# Minibinder variants against the antirestriction protein ArdA

A tyrosine at the start of a β-strand is the landmark of this site on ArdA, an antirestriction protein from Eubacteriales. The strand mixes charged and nonpolar side chains, and a neighboring helix completes the surface. All structures and outcomes here come from prediction, not from measurements of binding.

Target sequence: MDAESNDYRITEMELPFAEEVDEDTTVDRLNDFYYTYESLPADLKEDYGELMCHFTSLEELHQHRHDIIHYSWCKNMADVAKHLLDNDPAFAELDERLARYFDFEAYGQYLDDNGKFIETEHGIYELP

Starting binder sequence: PRVEFRINPRSGYYIRAEVRNLRRLPEIIREIRKFMLNFARGKARRRGLDEREYAQVEVRISPQ

Predicted structure:
Amino acid sequence: MDAESNDYRITEMELPFAEEVDEDTTVDRLNDFYYTYESLPADLKEDYGELMCHFTSLEELHQHRHDIIHYSWCKNMADVAKHLLDNDPAFAELDERLARYFDFEAYGQYLDDNGKFIETEHGIYELP
Amino acid sequence: PRVEFRINPRSGYYIRAEVRNLRRLPEIIREIRKFMLNFARGKARRRGLDEREYAQVEVRISPQ
């Protein structure tokens, strides 16, 4: 549908990217939004609604799609904290007596307070 | 006239449009239906569902 046409207007819609669409949106523009949405990694598409609460547009989410870390195995921030510290060489050097009693819940809260993390039914995402 | 394009009843996805140029009504329906069908097919494919069964678009036309 060409852009000069006032032959129709979209009055209402329910689609994942409905927030990008207004009454003047053409089918060509709808296809552009669809292709951008479709190019997102599958997990981001599954949690699209929750992720978009933290981005201003579909284009912005798409621009950062590879900067989002999905901790699909993590149920809470303590899990994220443990994963990150388990892979941190500095933490590996810690005396085992101290490491054994480390408070991952507290560190997880610190991470949550100082970063951008969101919890979904499919795990936790870290946003840039 | 008003036109509604709906896919997969469980998804709740739809588009409603007001068509102003009646001469182009068949073309507008075909174009928007094609868009919706492509969307539905992509969704069915990613979920491992049979596209023929789960990628259908219902079109309803009503007076204003």

The binder's second strand pairs with the target strand running from that tyrosine, Tyr8, to Glu14, and the binder's helix lies alongside. Each design is built on and compared with the reference, the best design so far.

## Y13T/V19E

Y13T/V19E ranks worse than the starting binder. The binder's loop residue Tyr13 rests against target Glu14, Leu15 and Pro16, while its Val19 grazes target Asp7 and Tyr8. The variant cannot be placed reliably, but threonine may cover less surface, and glutamate may repel target Asp7.

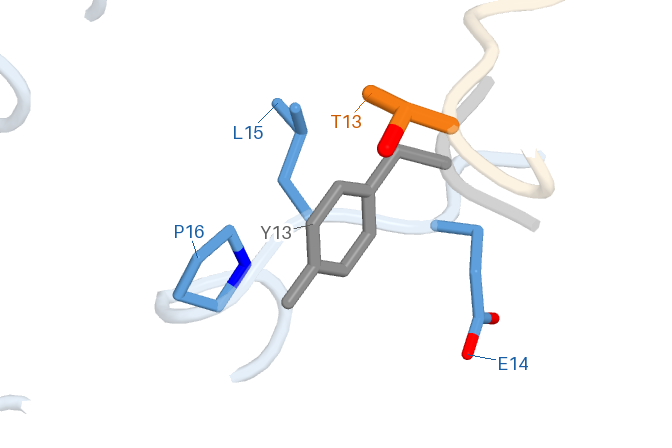
Y13T beside target Glu14, Leu15 and Pro16, with the old side chain gray, the new one orange and target residues blue. Each close-up shows one of several predicted models, with close polar atoms joined by dashes; the text goes by what most predictions agree on, which may be fewer bonds.

## E31L/F39Y

E31L/F39Y is a predicted loss. On the binder's helix, Glu31 only brushes target Val27, whereas Phe39 sits against target Leu15, Pro16 and Tyr34. A hydroxyl may be unwelcome in that largely nonpolar patch, although the new contacts are too uncertain to tell.

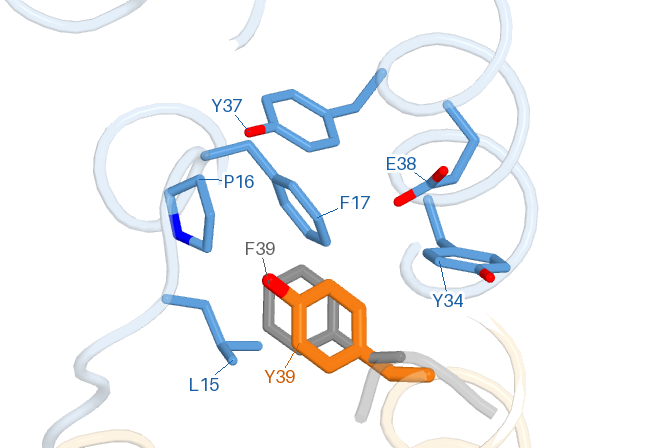
F39Y among target Leu15, Pro16, Phe17 and Tyr34.

## Y14N/R16S

Y14N/R16S leaves the ranking about level. The binder's strand gives up Tyr14's hydrogen bond and Arg16's salt bridge, both to target Glu12. The new residues keep the backbone hydrogen bonds to target Thr11, Glu12 and Glu14, suggesting that strand pairing matters more than these side chains. The starting binder remains the reference.

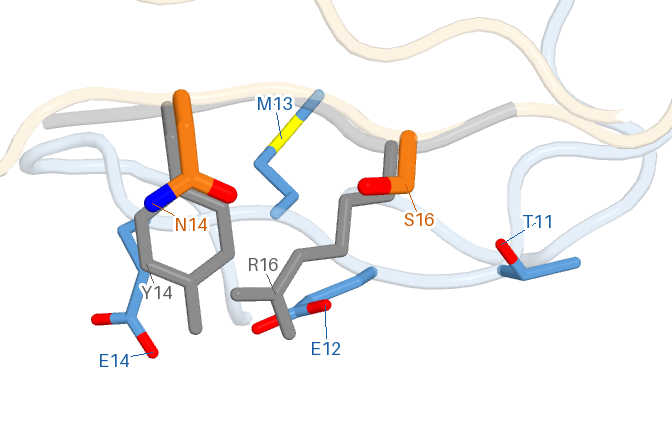
Y14N and R16S along target Thr11 to Glu14.

## E31A/I32F

E31A/I32F brings a large predicted gain and becomes the reference. In the binder's helix, Ile32 meets only target Tyr8, but Phe32 spans target Tyr8, Ile10, Val27 and Leu30. Binder Ala31 settles against target Met1 and Val27, where glutamate made little contact.

The larger ring plausibly fills a hydrophobic space between the target's strand and helix, while alanine removes a charge from its edge. Since the changes arrive together, neither can take sole credit.

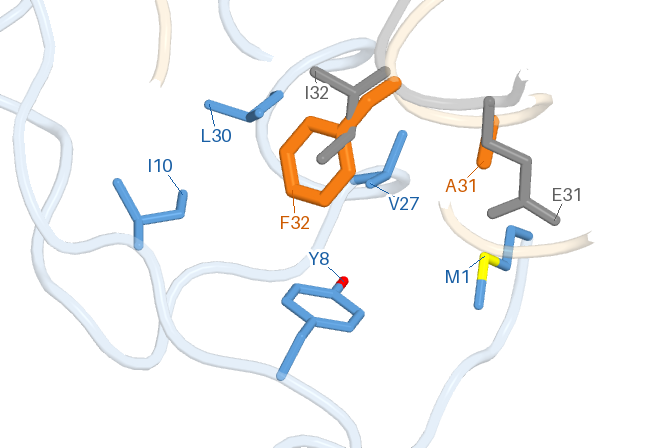
E31A and I32F with target Met1, Tyr8, Ile10, Val27 and Leu30.

## A17S/E18L

A17S/E18L is predicted to destabilize the complex greatly. On the binder's strand, Ala17 lightly touches target Arg9, Ile10 and Thr11, and Glu18 makes a backbone hydrogen bond and a salt bridge with target Arg9. No dependable binding position emerges for the variant. Possible causes are a polar hydroxyl near target Ile10 and the loss of the charge pair.

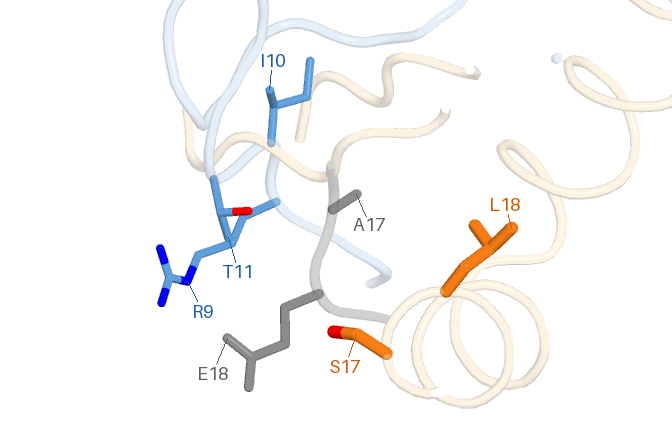
A17S and E18L laid onto the reference's pose, near target Arg9, Ile10 and Thr11.

## Y14R/R16S

With Y14R/R16S, predicted binding is essentially unchanged. The salt bridge to target Glu12 moves from binder position 16 to position 14, and the backbone pairing persists. Relocating the positive charge along the strand seems to offer no advantage.

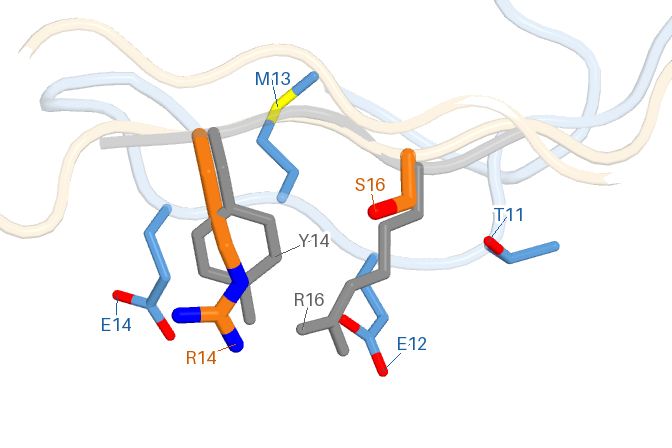
Y14R and R16S opposite target Thr11 to Glu14.

## E27R/F39Y

E27R/F39Y ranks far worse. Binder helix position 27 trades a glancing contact with target Met1 for one with Asp2. Binder Tyr39 retains phenylalanine's packing against target Pro16 and Tyr34 and adds Leu15, so the contacts do not explain the drop. Both designs carrying F39Y lose ground, which fits a cost for burying its hydroxyl, but neither isolates it.

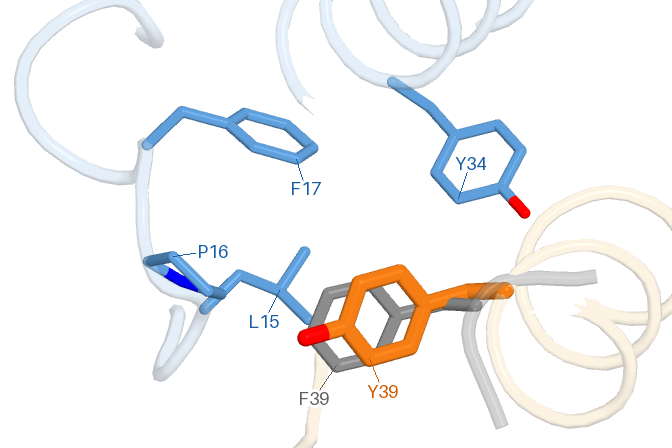
F39Y next to target Leu15, Pro16, Phe17 and Tyr34.

## A17I/K43E

A17I/K43E is predicted to strengthen binding, and both changes join the reference. Binder Ile17 packs against target Ile10, which alanine hardly reached. A β-branched, nonpolar residue suits both a strand and that neighbor.

On the binder's helix, Lys43 has no lasting contact, and its replacement Glu43 just reaches target Tyr37. Binder Arg46 also switches its salt bridge from target Glu38 to Glu46, and its charge no longer lies close to that of target Lys45. Either the packing or this rearrangement could account for the gain.

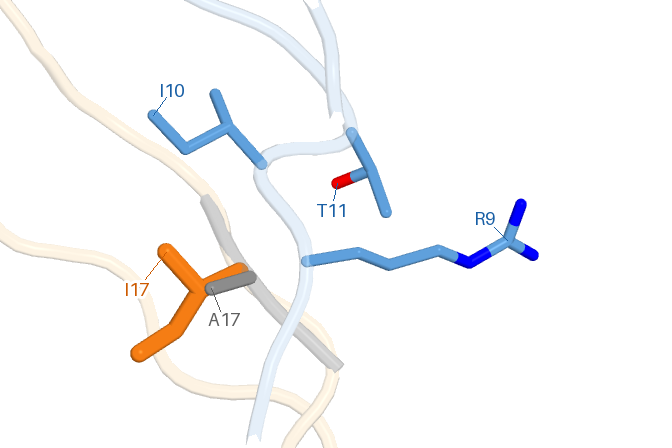
A17I facing target Arg9, Ile10 and Thr11.

## R16L/R24K

R16L/R24K is neutral in the ranking. Binder Leu16 loses the salt bridge to target Glu12 but keeps the packing and backbone bonds. In the binder's helix, Lys24 reproduces arginine's salt bridge to target Asp7, so either positive side chain appears to serve.

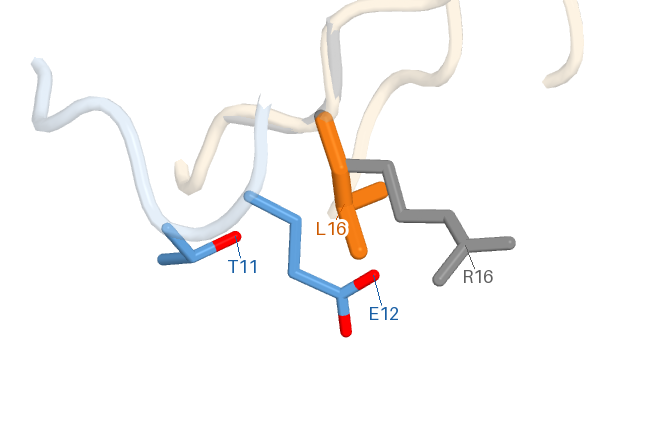
R16L beside target Thr11 and Glu12.

## Y13D/F35N

A large predicted loss follows from Y13D/F35N. In the reference, binder Tyr13 covers target Leu15 and Pro16, and binder Phe35 reaches from the helix to target Leu15, Phe17, Leu30 and Asn31. The variant's placement is uncertain, but small polar residues probably cannot replace aromatic rings on this mostly hydrophobic surface.

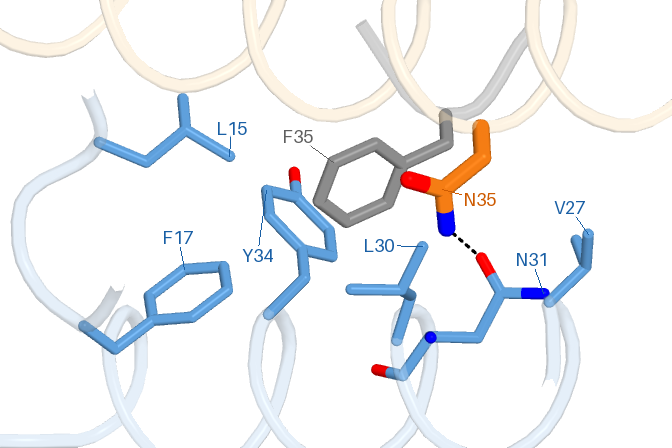
F35N amid target Leu15, Phe17, Leu30 and Asn31.

## R16E/I17V

R16E/I17V ranks alongside the reference. Binder Glu16 replaces the salt bridge to target Glu12 with a like-charge approach, yet keeps the backbone pairing and adds a hydrogen bond to target Thr11. Binder Val17 contacts target Tyr8 instead of Ile10, while binder Ile15 shifts from target Leu15 to Ile10, perhaps compensating for the shorter side chain.

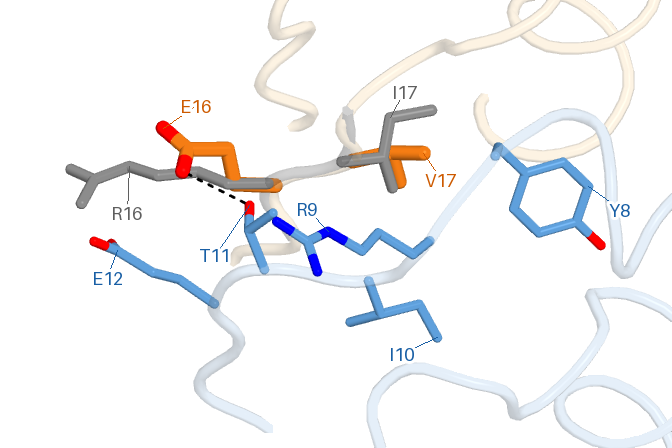
R16E and I17V along target Tyr8 to Glu12.

## V19L/M36S

V19L/M36S makes little predicted difference. On the binder's strand, Leu19 skims target Asp7 and Tyr8 just as valine does. On its helix, Ser36 gives up methionine's faint contact with target Leu15. Both positions appear peripheral to the interface.

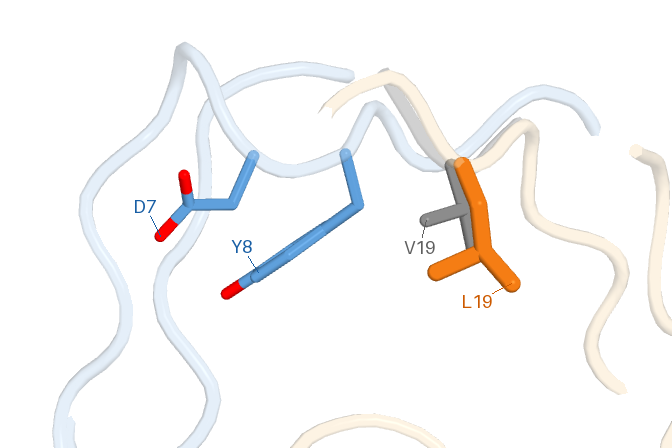
V19L near target Asp7 and Tyr8.

## F35N/R46Y

F35N/R46Y is predicted to weaken binding sharply. Binder Asn35 hydrogen-bonds to target Asn31 and touches Val27 and Leu30, but loses the ring's contacts with target Leu15 and Phe17. Binder Tyr46 lies against target Ala42 and Lys45 without arginine's salt bridge to Glu46. Both designs with F35N fall far, pointing to lost hydrophobic packing, though each carries another change.

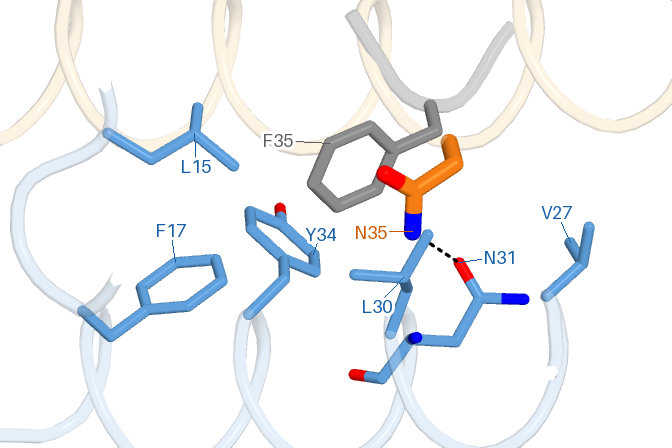
F35N with target Leu15, Phe17, Val27, Leu30 and Asn31.

## E18D/R20S

The ranking holds steady for E18D/R20S. The shorter binder Asp18 loses the salt bridge to target Arg9. In the adjoining binder loop, Ser20 sheds arginine's packing against target Asn6 and Arg9, but also removes a like charge near the latter. These effects may offset each other, and the backbone bonds survive.

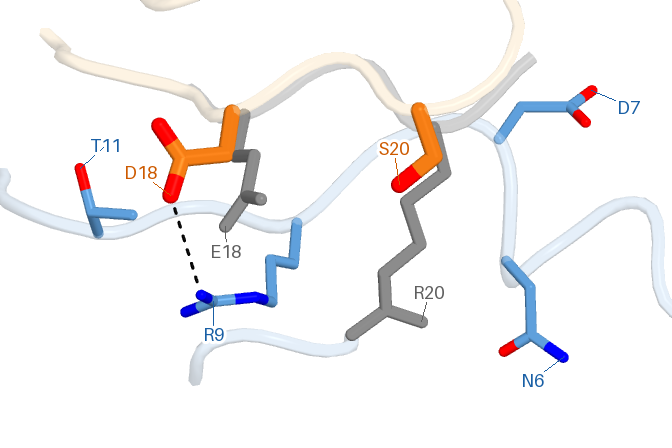
E18D and R20S near target Asn6, Asp7, Arg9 and Thr11.

## Y14F/R16S

Y14F/R16S gives neither a predicted gain nor a loss. Binder Phe14 preserves tyrosine's packing along target Glu12, Met13 and Glu14, and binder Ser16 maintains the strand pairing. The side-chain hydrogen bond and salt bridge to target Glu12 again look dispensable.

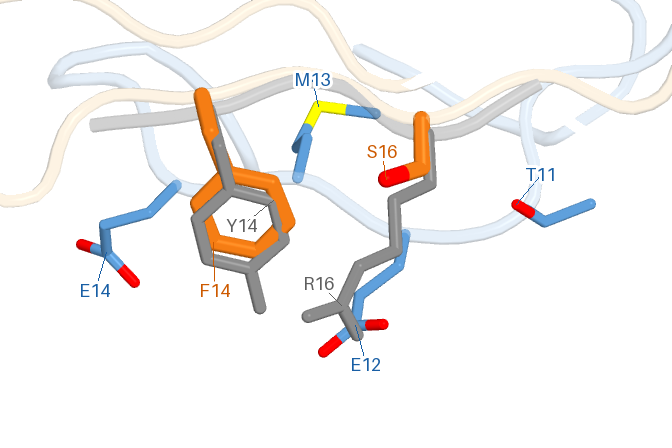
Y14F and R16S across from target Thr11 to Glu14.

## Y14R/E18R

Y14R/E18R ranks about the same as the reference. Binder Arg18 keeps its backbone bond to target Arg9 but loses the salt bridge. New salt bridges, from binder Arg14 to target Glu12 and from binder Arg45 to target Glu38, may compensate. The charge pair at position 18 appears optional, so its loss alone is unlikely to explain A17S/E18L.

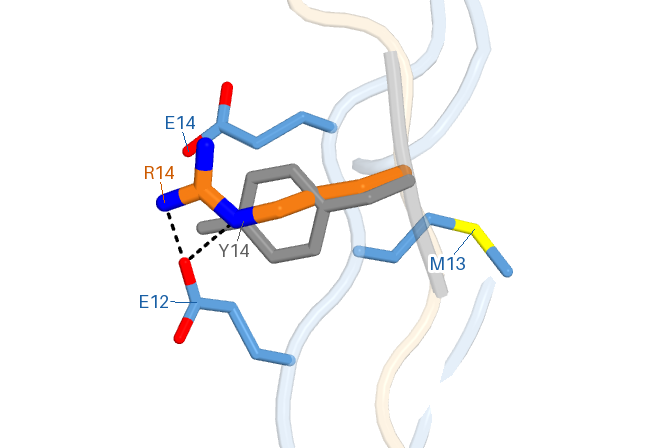
Y14R beside target Glu12, Met13 and Glu14.

## The resulting design

The best design overall carries E31A/I32F and A17I/K43E. It ranks far better than the start, and its interface is predicted with confidence.

Final binder sequence: PRVEFRINPRSGYYIRIEVRNLRRLPEIIRAFRKFMLNFARGEARRRGLDEREYAQVEVRISPQ

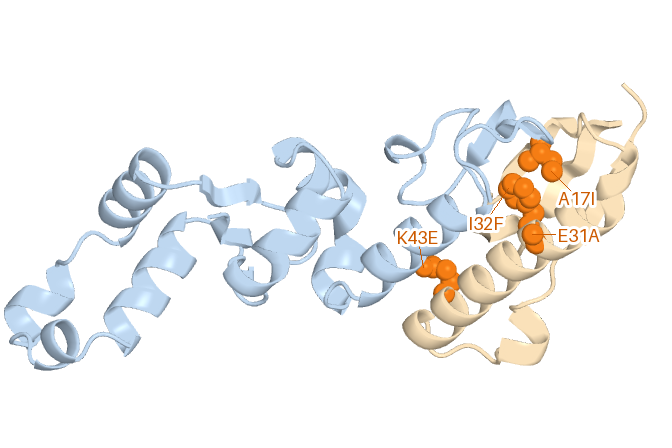
The final complex, with the target pale blue, the binder pale orange and side chains that differ from the start as orange spheres.

## What ArdA wants from a binder

The predictions favor a paired strand backed by a hydrophobic helix face. On the helix, they favor binder Phe32 against target Tyr8, Ile10, Val27 and Leu30, with a small alanine at position 31. Binder Phe35, Phe39 and Tyr13 continue that aromatic cover over target Leu15, Pro16, Phe17 and Tyr34.

On the binder's strand, position 17 is best served by a branched nonpolar residue, isoleucine or valine. Positions 14, 16 and 18 supply backbone hydrogen bonds and accept varied side chains, with no evident benefit from rearranging their charges. At the margins, the favored design keeps positive residues at binder positions 24 and 46, near target Asp7 and Glu46.

The predictions disfavor small polar residues at binder positions 13 and 35, tyrosine at 39, and the A17S/E18L combination. Each of these cautions rests on paired changes, so blame for any single residue remains an inference.